Shaping a Minibinder Against a BLUF Domain-Containing Protein

A tyrosine, with its broad aromatic face, stood on a helix at one side of the binding site on a BLUF domain-containing protein from Gammaproteobacteria. The site continued across a strand to a group of phenylalanines and the end of the chain. All structures and outcomes described here were computed, and none was measured.

The target sequence was: MFYMLYISSAAKPMNYDELTALLRQCRENNRQHDITGMLLYQHETFMQMLEGEKQAVLDLFDTIKNDSRHTGIHLVHSGDIDQRNFKDWSMGFFNMDRAGEFPEYKDFITENIALKSFREDSKKAYEFMTLFTMITPESFL

The 74-residue minibinder began as: GLKEAIESLIAKYDVDSKTAKEFLDRVADKYGKKLKSEKGAEKLARMAMFMVLNLYTEEEIIAKLDKAVKKLNQ

In silico complex, binder last:
Amino acid sequence: MFYMLYISSAAKPMNYDELTALLRQCRENNRQHDITGMLLYQHETFMQMLEGEKQAVLDLFDTIKNDSRHTGIHLVHSGDIDQRNFKDWSMGFFNMDRAGEFPEYKDFITENIALKSFREDSKKAYEFMTLFTMITPESFL
Amino acid sequence: GLKEAIESLIAKYDVDSKTAKEFLDRVADKYGKKLKSEKGAEKLARMAMFMVLNLYTEEEIIAKLDKAVKKLNQ
């Protein structure tokens, strides 16, 4: 199993409908190629992990590099993993700019460093990304 | 009830997407009479809003809300 973790800048601020359109395309492609992952958005910065068969992940990354909705793509790290972190998600998503609107997660999210700071610390970026397997809708029950 | 809780959250979070609001209205209609308590309705409304704002698919949201209603009514 292979993964890629990258950071990029949104080409412009994105609203709900624009993020939804982006994510629908990601999810459709990922289902077709047995790719899973997580996408974070914060203050016009994307951070994304992709997991799957190596050639499928590499091919997807080439497609992503040419997507006009973001720029400044920076590969933080890639490598082999024994198993998926996001096995149930064709693409999970969290808008960190809206974390403060949910008191249940406010202190957890607001204590984290800005996504762009992870450009130089691949271990911290990987560990941070996997924390989002713990943020679930069931926590509201 | 659930409809009022959802409408309050739409206003509180300034939800301006037509698609999101139409889906939340369908959620209110589908589950509004299935909850036994006002506290359960408030929890379900917050859960639904969280999933909408974090771009869960409508299919994922419905599946999770179906399970949540059963738990909230225990």

Each design changed the best binder so far, called the working design, and was compared with it.

The first design combined F50->W and L55->I. Binder F50, on helix 3, lay among target F94, F102, Y105, I135, P137 and F140, while L55, in the following loop, touched target Y16, L19, L23 and F93 and made a backbone hydrogen bond to R27. Predicted binding was stronger, and the pair entered the working design. W50 traded target Y105 for T136, and I55 added T20. The larger ring or the branched isoleucine may have filled these nonpolar surfaces better, but their contributions could not be separated.

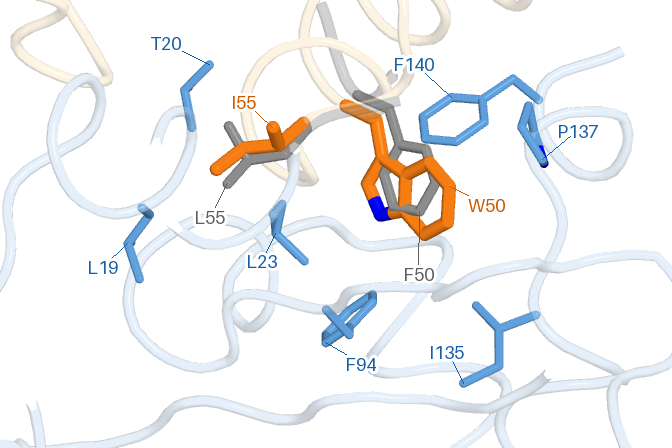
F50->W and L55->I beside target L19, T20, L23, F94, I135, P137 and F140, with old side chains gray, new ones orange and target residues blue. Here and below, any dashes link polar atoms that lie close in one sampled model; the description keeps to bonds found in a majority of the models.

Next came L53->Q with I55->L. Binder L53, on helix 3, rested against target R98 and F102, and I55 occupied the patch around target Y16. The pair was predicted to make the binder bind worse. Both new residues kept the same partners, so lost contacts offered no explanation, although a polar glutamine may have suited the F102 ring poorly.

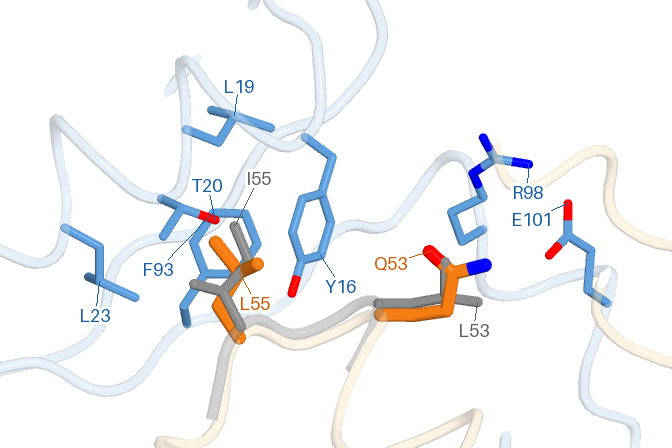
L53->Q and I55->L with target Y16, L19, T20, L23, F93, R98 and E101.

Y13->F was then examined with I55->L. Binder Y13, on helix 1, touched target F102 and hydrogen-bonded to R98 through its backbone, while I55 lay by target Y16 and T20. Modelled binding was diminished. F13 added target E101 and L55 lost T20, but either the missing hydroxyl or the reshaped loop residue could have been responsible.

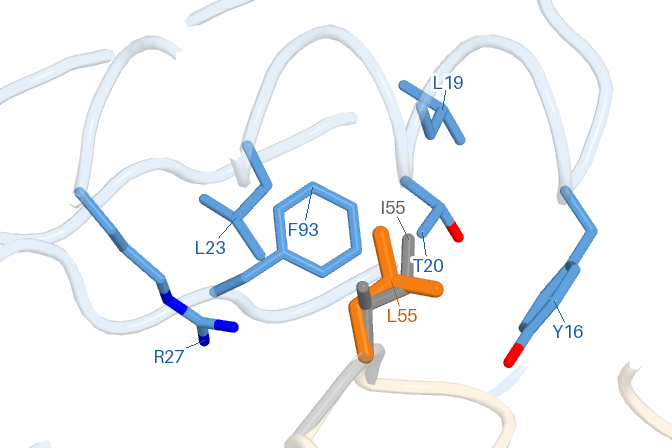
I55->L with target Y16, L19, T20, L23, R27 and F93.

Y13->M alone replaced the same ring beside target R98 and F102. The change favored binding in the prediction and was carried forward. M13 kept the backbone bond and touched both target E101 and F102, and binder V52 gained a backbone hydrogen bond to target Y16. Since F13 had reached the same partners, any advantage probably lay in how the flexible methionine fitted between them.

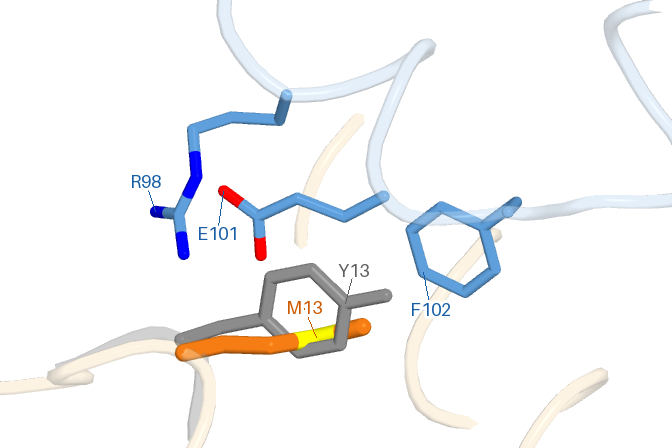
Y13->M with target R98, E101 and F102.

T19->R altered a helix 2 residue that only grazed target D17. Predicted binding strength fell below that of the working design. The arginine came close to target R24 instead of pairing with the aspartate, suggesting repulsion between positive charges.

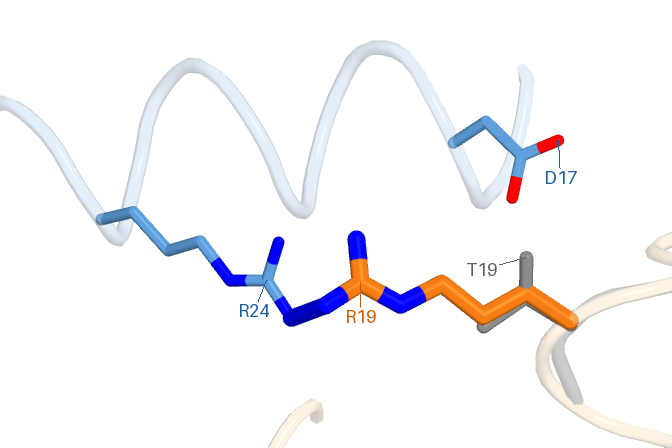
T19->R with target D17 and R24.

V52->L lengthened a helix 3 side chain that lay against target Y16, to which its backbone was also hydrogen-bonded. The resulting binder was expected to bind worse. L52 still touched the tyrosine but lost the bond, perhaps because its extra reach disturbed their close approach.

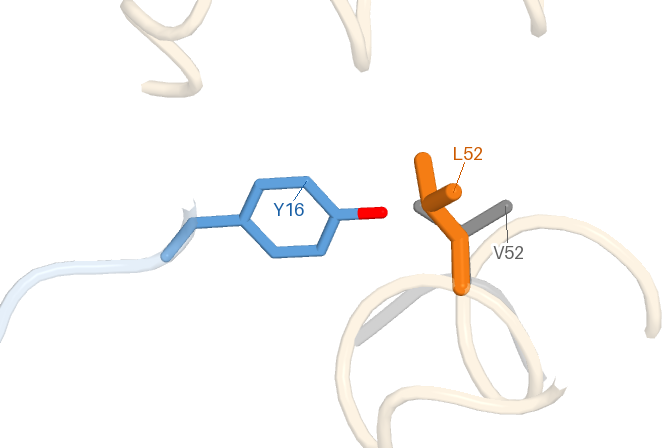
V52->L with target Y16.

K71->F was examined on helix 4, where the lysine touched L141, the target's terminal residue. Computed binding was essentially unaffected, and the lysine was retained. F71 also touched L141, so a ring apparently offered little at this edge beyond what the lysine's hydrocarbon stem supplied.

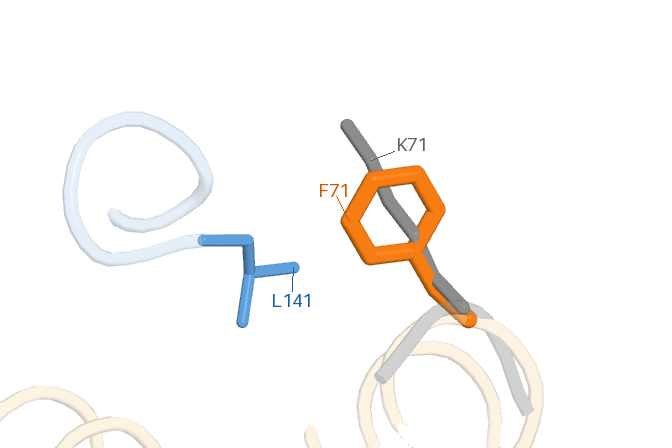
K71->F with target L141.

A20->Y put a large ring on helix 2, where alanine had met target Y16. The change was predicted to disfavor binding. Y20 found no additional partner, and the space beside the target tyrosine probably suited a methyl group better.

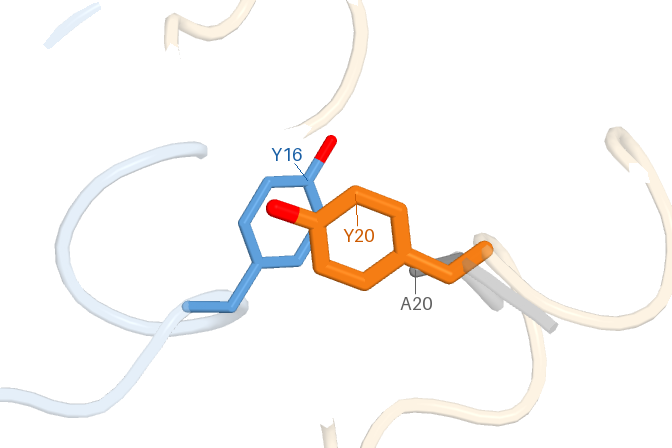
A20->Y with target Y16.

M13->Y and I55->L together restored two starting residues. M13 had touched target E101 and F102, and I55 the patch including target T20. Modelled binding was weaker. Contacts with E101 and T20 disappeared, as did the bond from binder V52 to target Y16. This agreed with the earlier gain from methionine, while leaving the separate effect of leucine unresolved.

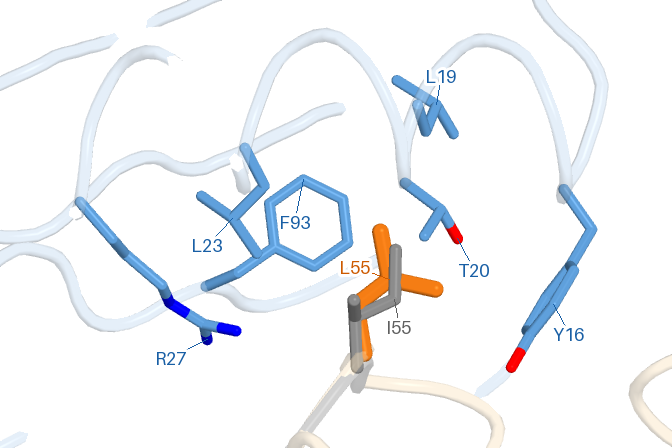
I55->L with target Y16, L19, T20, L23, R27 and F93.

L53->Y replaced the leucine lying against target R98 and F102. The prediction was that the binder would bind worse. Y53 kept both neighbors and added hydrogen bonds to target N95 and the R98 backbone, so the contacts did not explain the decline. New bonds may fail to repay the cost of fitting a bulky ring and removing water from its hydroxyl.

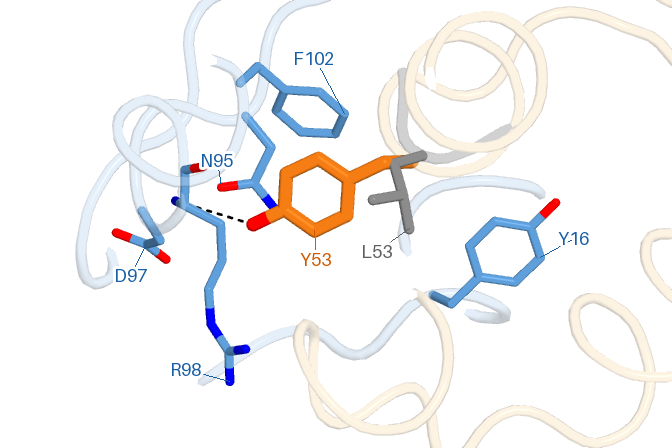
L53->Y with target Y16, N95, D97, R98 and F102.

S17->G was examined in the loop before helix 2, where serine touched target Y16 and hydrogen-bonded to target D17. Predicted binding was reduced. Glycine scarcely reached either residue, and binder V52 lost its bond to Y16. The small hydroxyl side chain had probably helped hold this side of the interface in place.

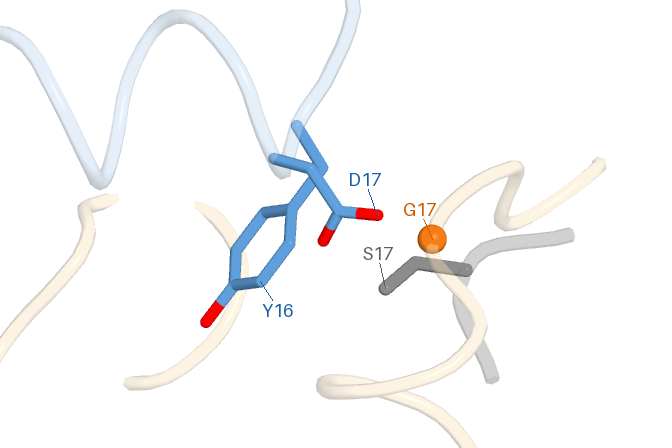
S17->G with target Y16 and D17.

K43->M was paired with Y56->F. Binder K43, on helix 3, touched target L141 and hydrogen-bonded to its backbone, while loop residue Y56 leaned on target P137. Together the changes disfavored binding in the model. Both nonpolar contacts survived, but methionine could not make the lysine's hydrogen bond. That was a plausible cost, though removal of the tyrosine hydroxyl could also have mattered.

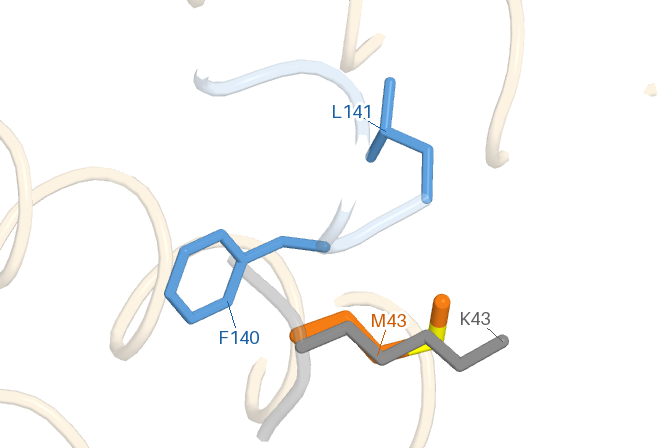
K43->M with target F140 and L141.

A68->E introduced a charge on helix 4, where alanine touched target L141. Computed binding strength was lower. E68 made no lasting contact, binder R46 and M47 lost target F140, and binder K71 lost L141. A carboxylate beside this hydrophobic tail probably unsettled the surrounding packing.

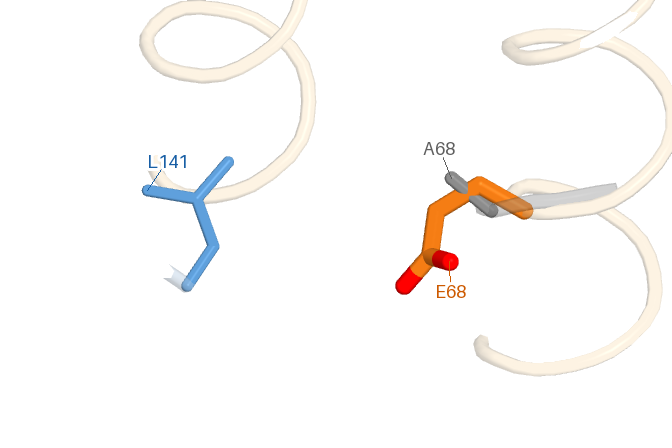
A68->E with target L141.

K43->E reversed the charge of the lysine bonded to target L141. This binder was predicted to bind less well. E43 lost L141 and merely brushed target F140. Glutamate could not donate the hydrogen bond and may have been repelled by the target's terminal carboxylate.

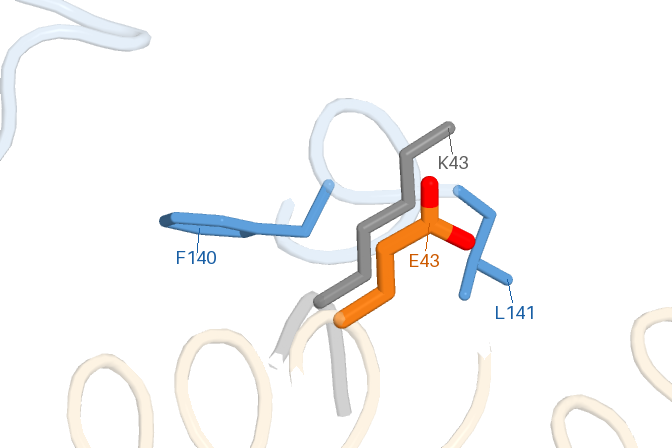
K43->E with target F140 and L141.

N54->M was examined at the end of helix 3, where asparagine touched target F94 and hydrogen-bonded to the backbone of target N95. Predicted binding was enhanced, and the change joined the working design. M54 gave up the bond but spread across target F94, N95, R98 and A99, while binder W50 also reached A99. Broader nonpolar packing apparently outweighed the polar interaction.

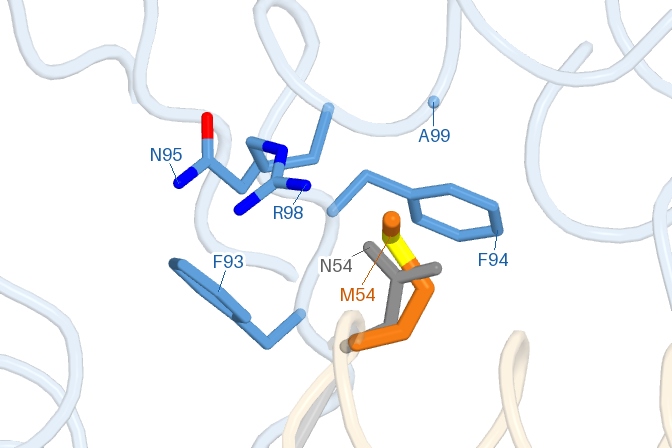
N54->M with target F93, F94, N95, R98 and A99.

V52->F and M54->D changed both the valine against target Y16 and the methionine spanning target F94 to A99. The pair strongly disfavored binding in the prediction. F52 kept its hold on Y16, while D54 touched target F93 and F94 and bonded to the N95 backbone but lost R98 and A99. Binder S17 lost target Y16 and D17, and binder M13 its bond to R98. Crowding by the ring and partial burial of the charge were both possible causes.

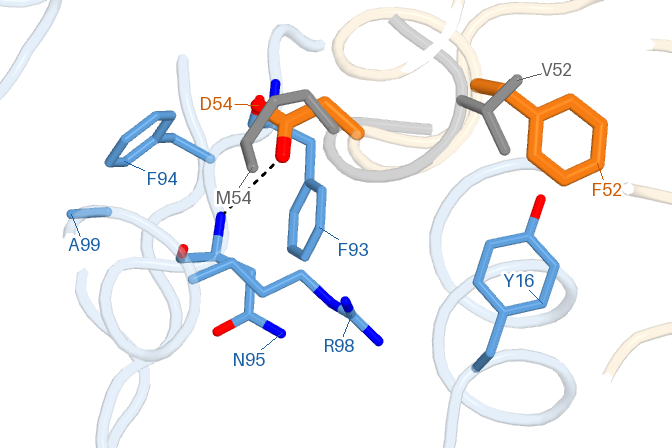
V52->F and M54->D with target Y16, F93, F94, N95, R98 and A99.

M47->V and M51->G shortened two helix 3 residues. M47 had covered target P137, F140 and L141, and M51 had touched P137. Expected binding strength was lower. V47 only skimmed P137 and L141, and G51 had no stable partner. The pair probably left the target's tail poorly covered, and glycine may also have loosened the helix.

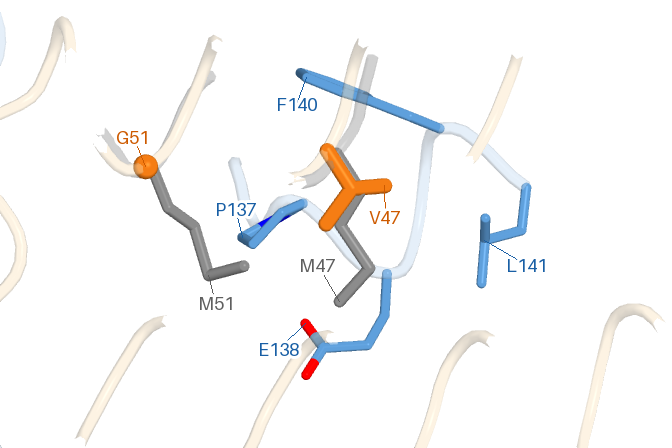
M47->V and M51->G with target P137, E138, F140 and L141.

I55->H replaced the isoleucine nestled among target Y16, L19, T20, L23 and F93. The binder was predicted to bind far worse. H55 kept those neighbors and the backbone bond to target R27, and even hydrogen-bonded to T20, while binder M54 lost target N95. A flat, polar imidazole was probably a poor match for this largely hydrophobic patch.

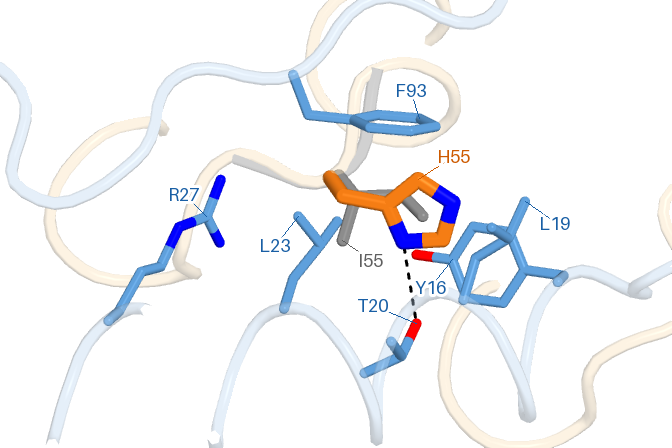
I55->H with target Y16, L19, T20, L23, R27 and F93.

The best design overall carried Y13->M, F50->W, N54->M and L55->I. Its modelled interface was confident, and its predicted binding was far better than that of the starting binder.

Its sequence was: GLKEAIESLIAKMDVDSKTAKEFLDRVADKYGKKLKSEKGAEKLARMAMWMVLMIYTEEEIIAKLDKAVKKLNQ

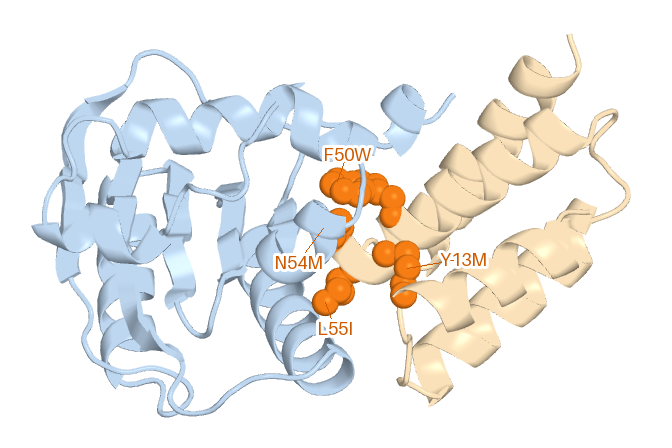
The final complex, with the target pale blue, the binder pale orange and side chains that differ from the start as orange spheres.

The predictions favored a largely nonpolar face built on helix 3 and the following loop. Binder position 50 held a large aromatic among target F94, F102, I135 and P137, and position 55 an aliphatic residue by target L19, L23 and F93, although tryptophan and isoleucine were introduced only as a pair. Flexible methionines were favored at 13 and 54, and leucine at 53, around target R98. Beside target Y16, the preference was for compact residues: alanine at 20, valine at 52 and a serine at 17 that could bond to target D17. The target's tail was best served by methionines at 47 and 51, alanine at 68 and lysine at 43, while position 71 accepted lysine or phenylalanine.

The predictions argued against extra bulk beside target Y16, arginine near target R24, acidic residues near target L141, and trading nonpolar packing at binder positions 53 to 55 for polar groups, even when those groups made hydrogen bonds.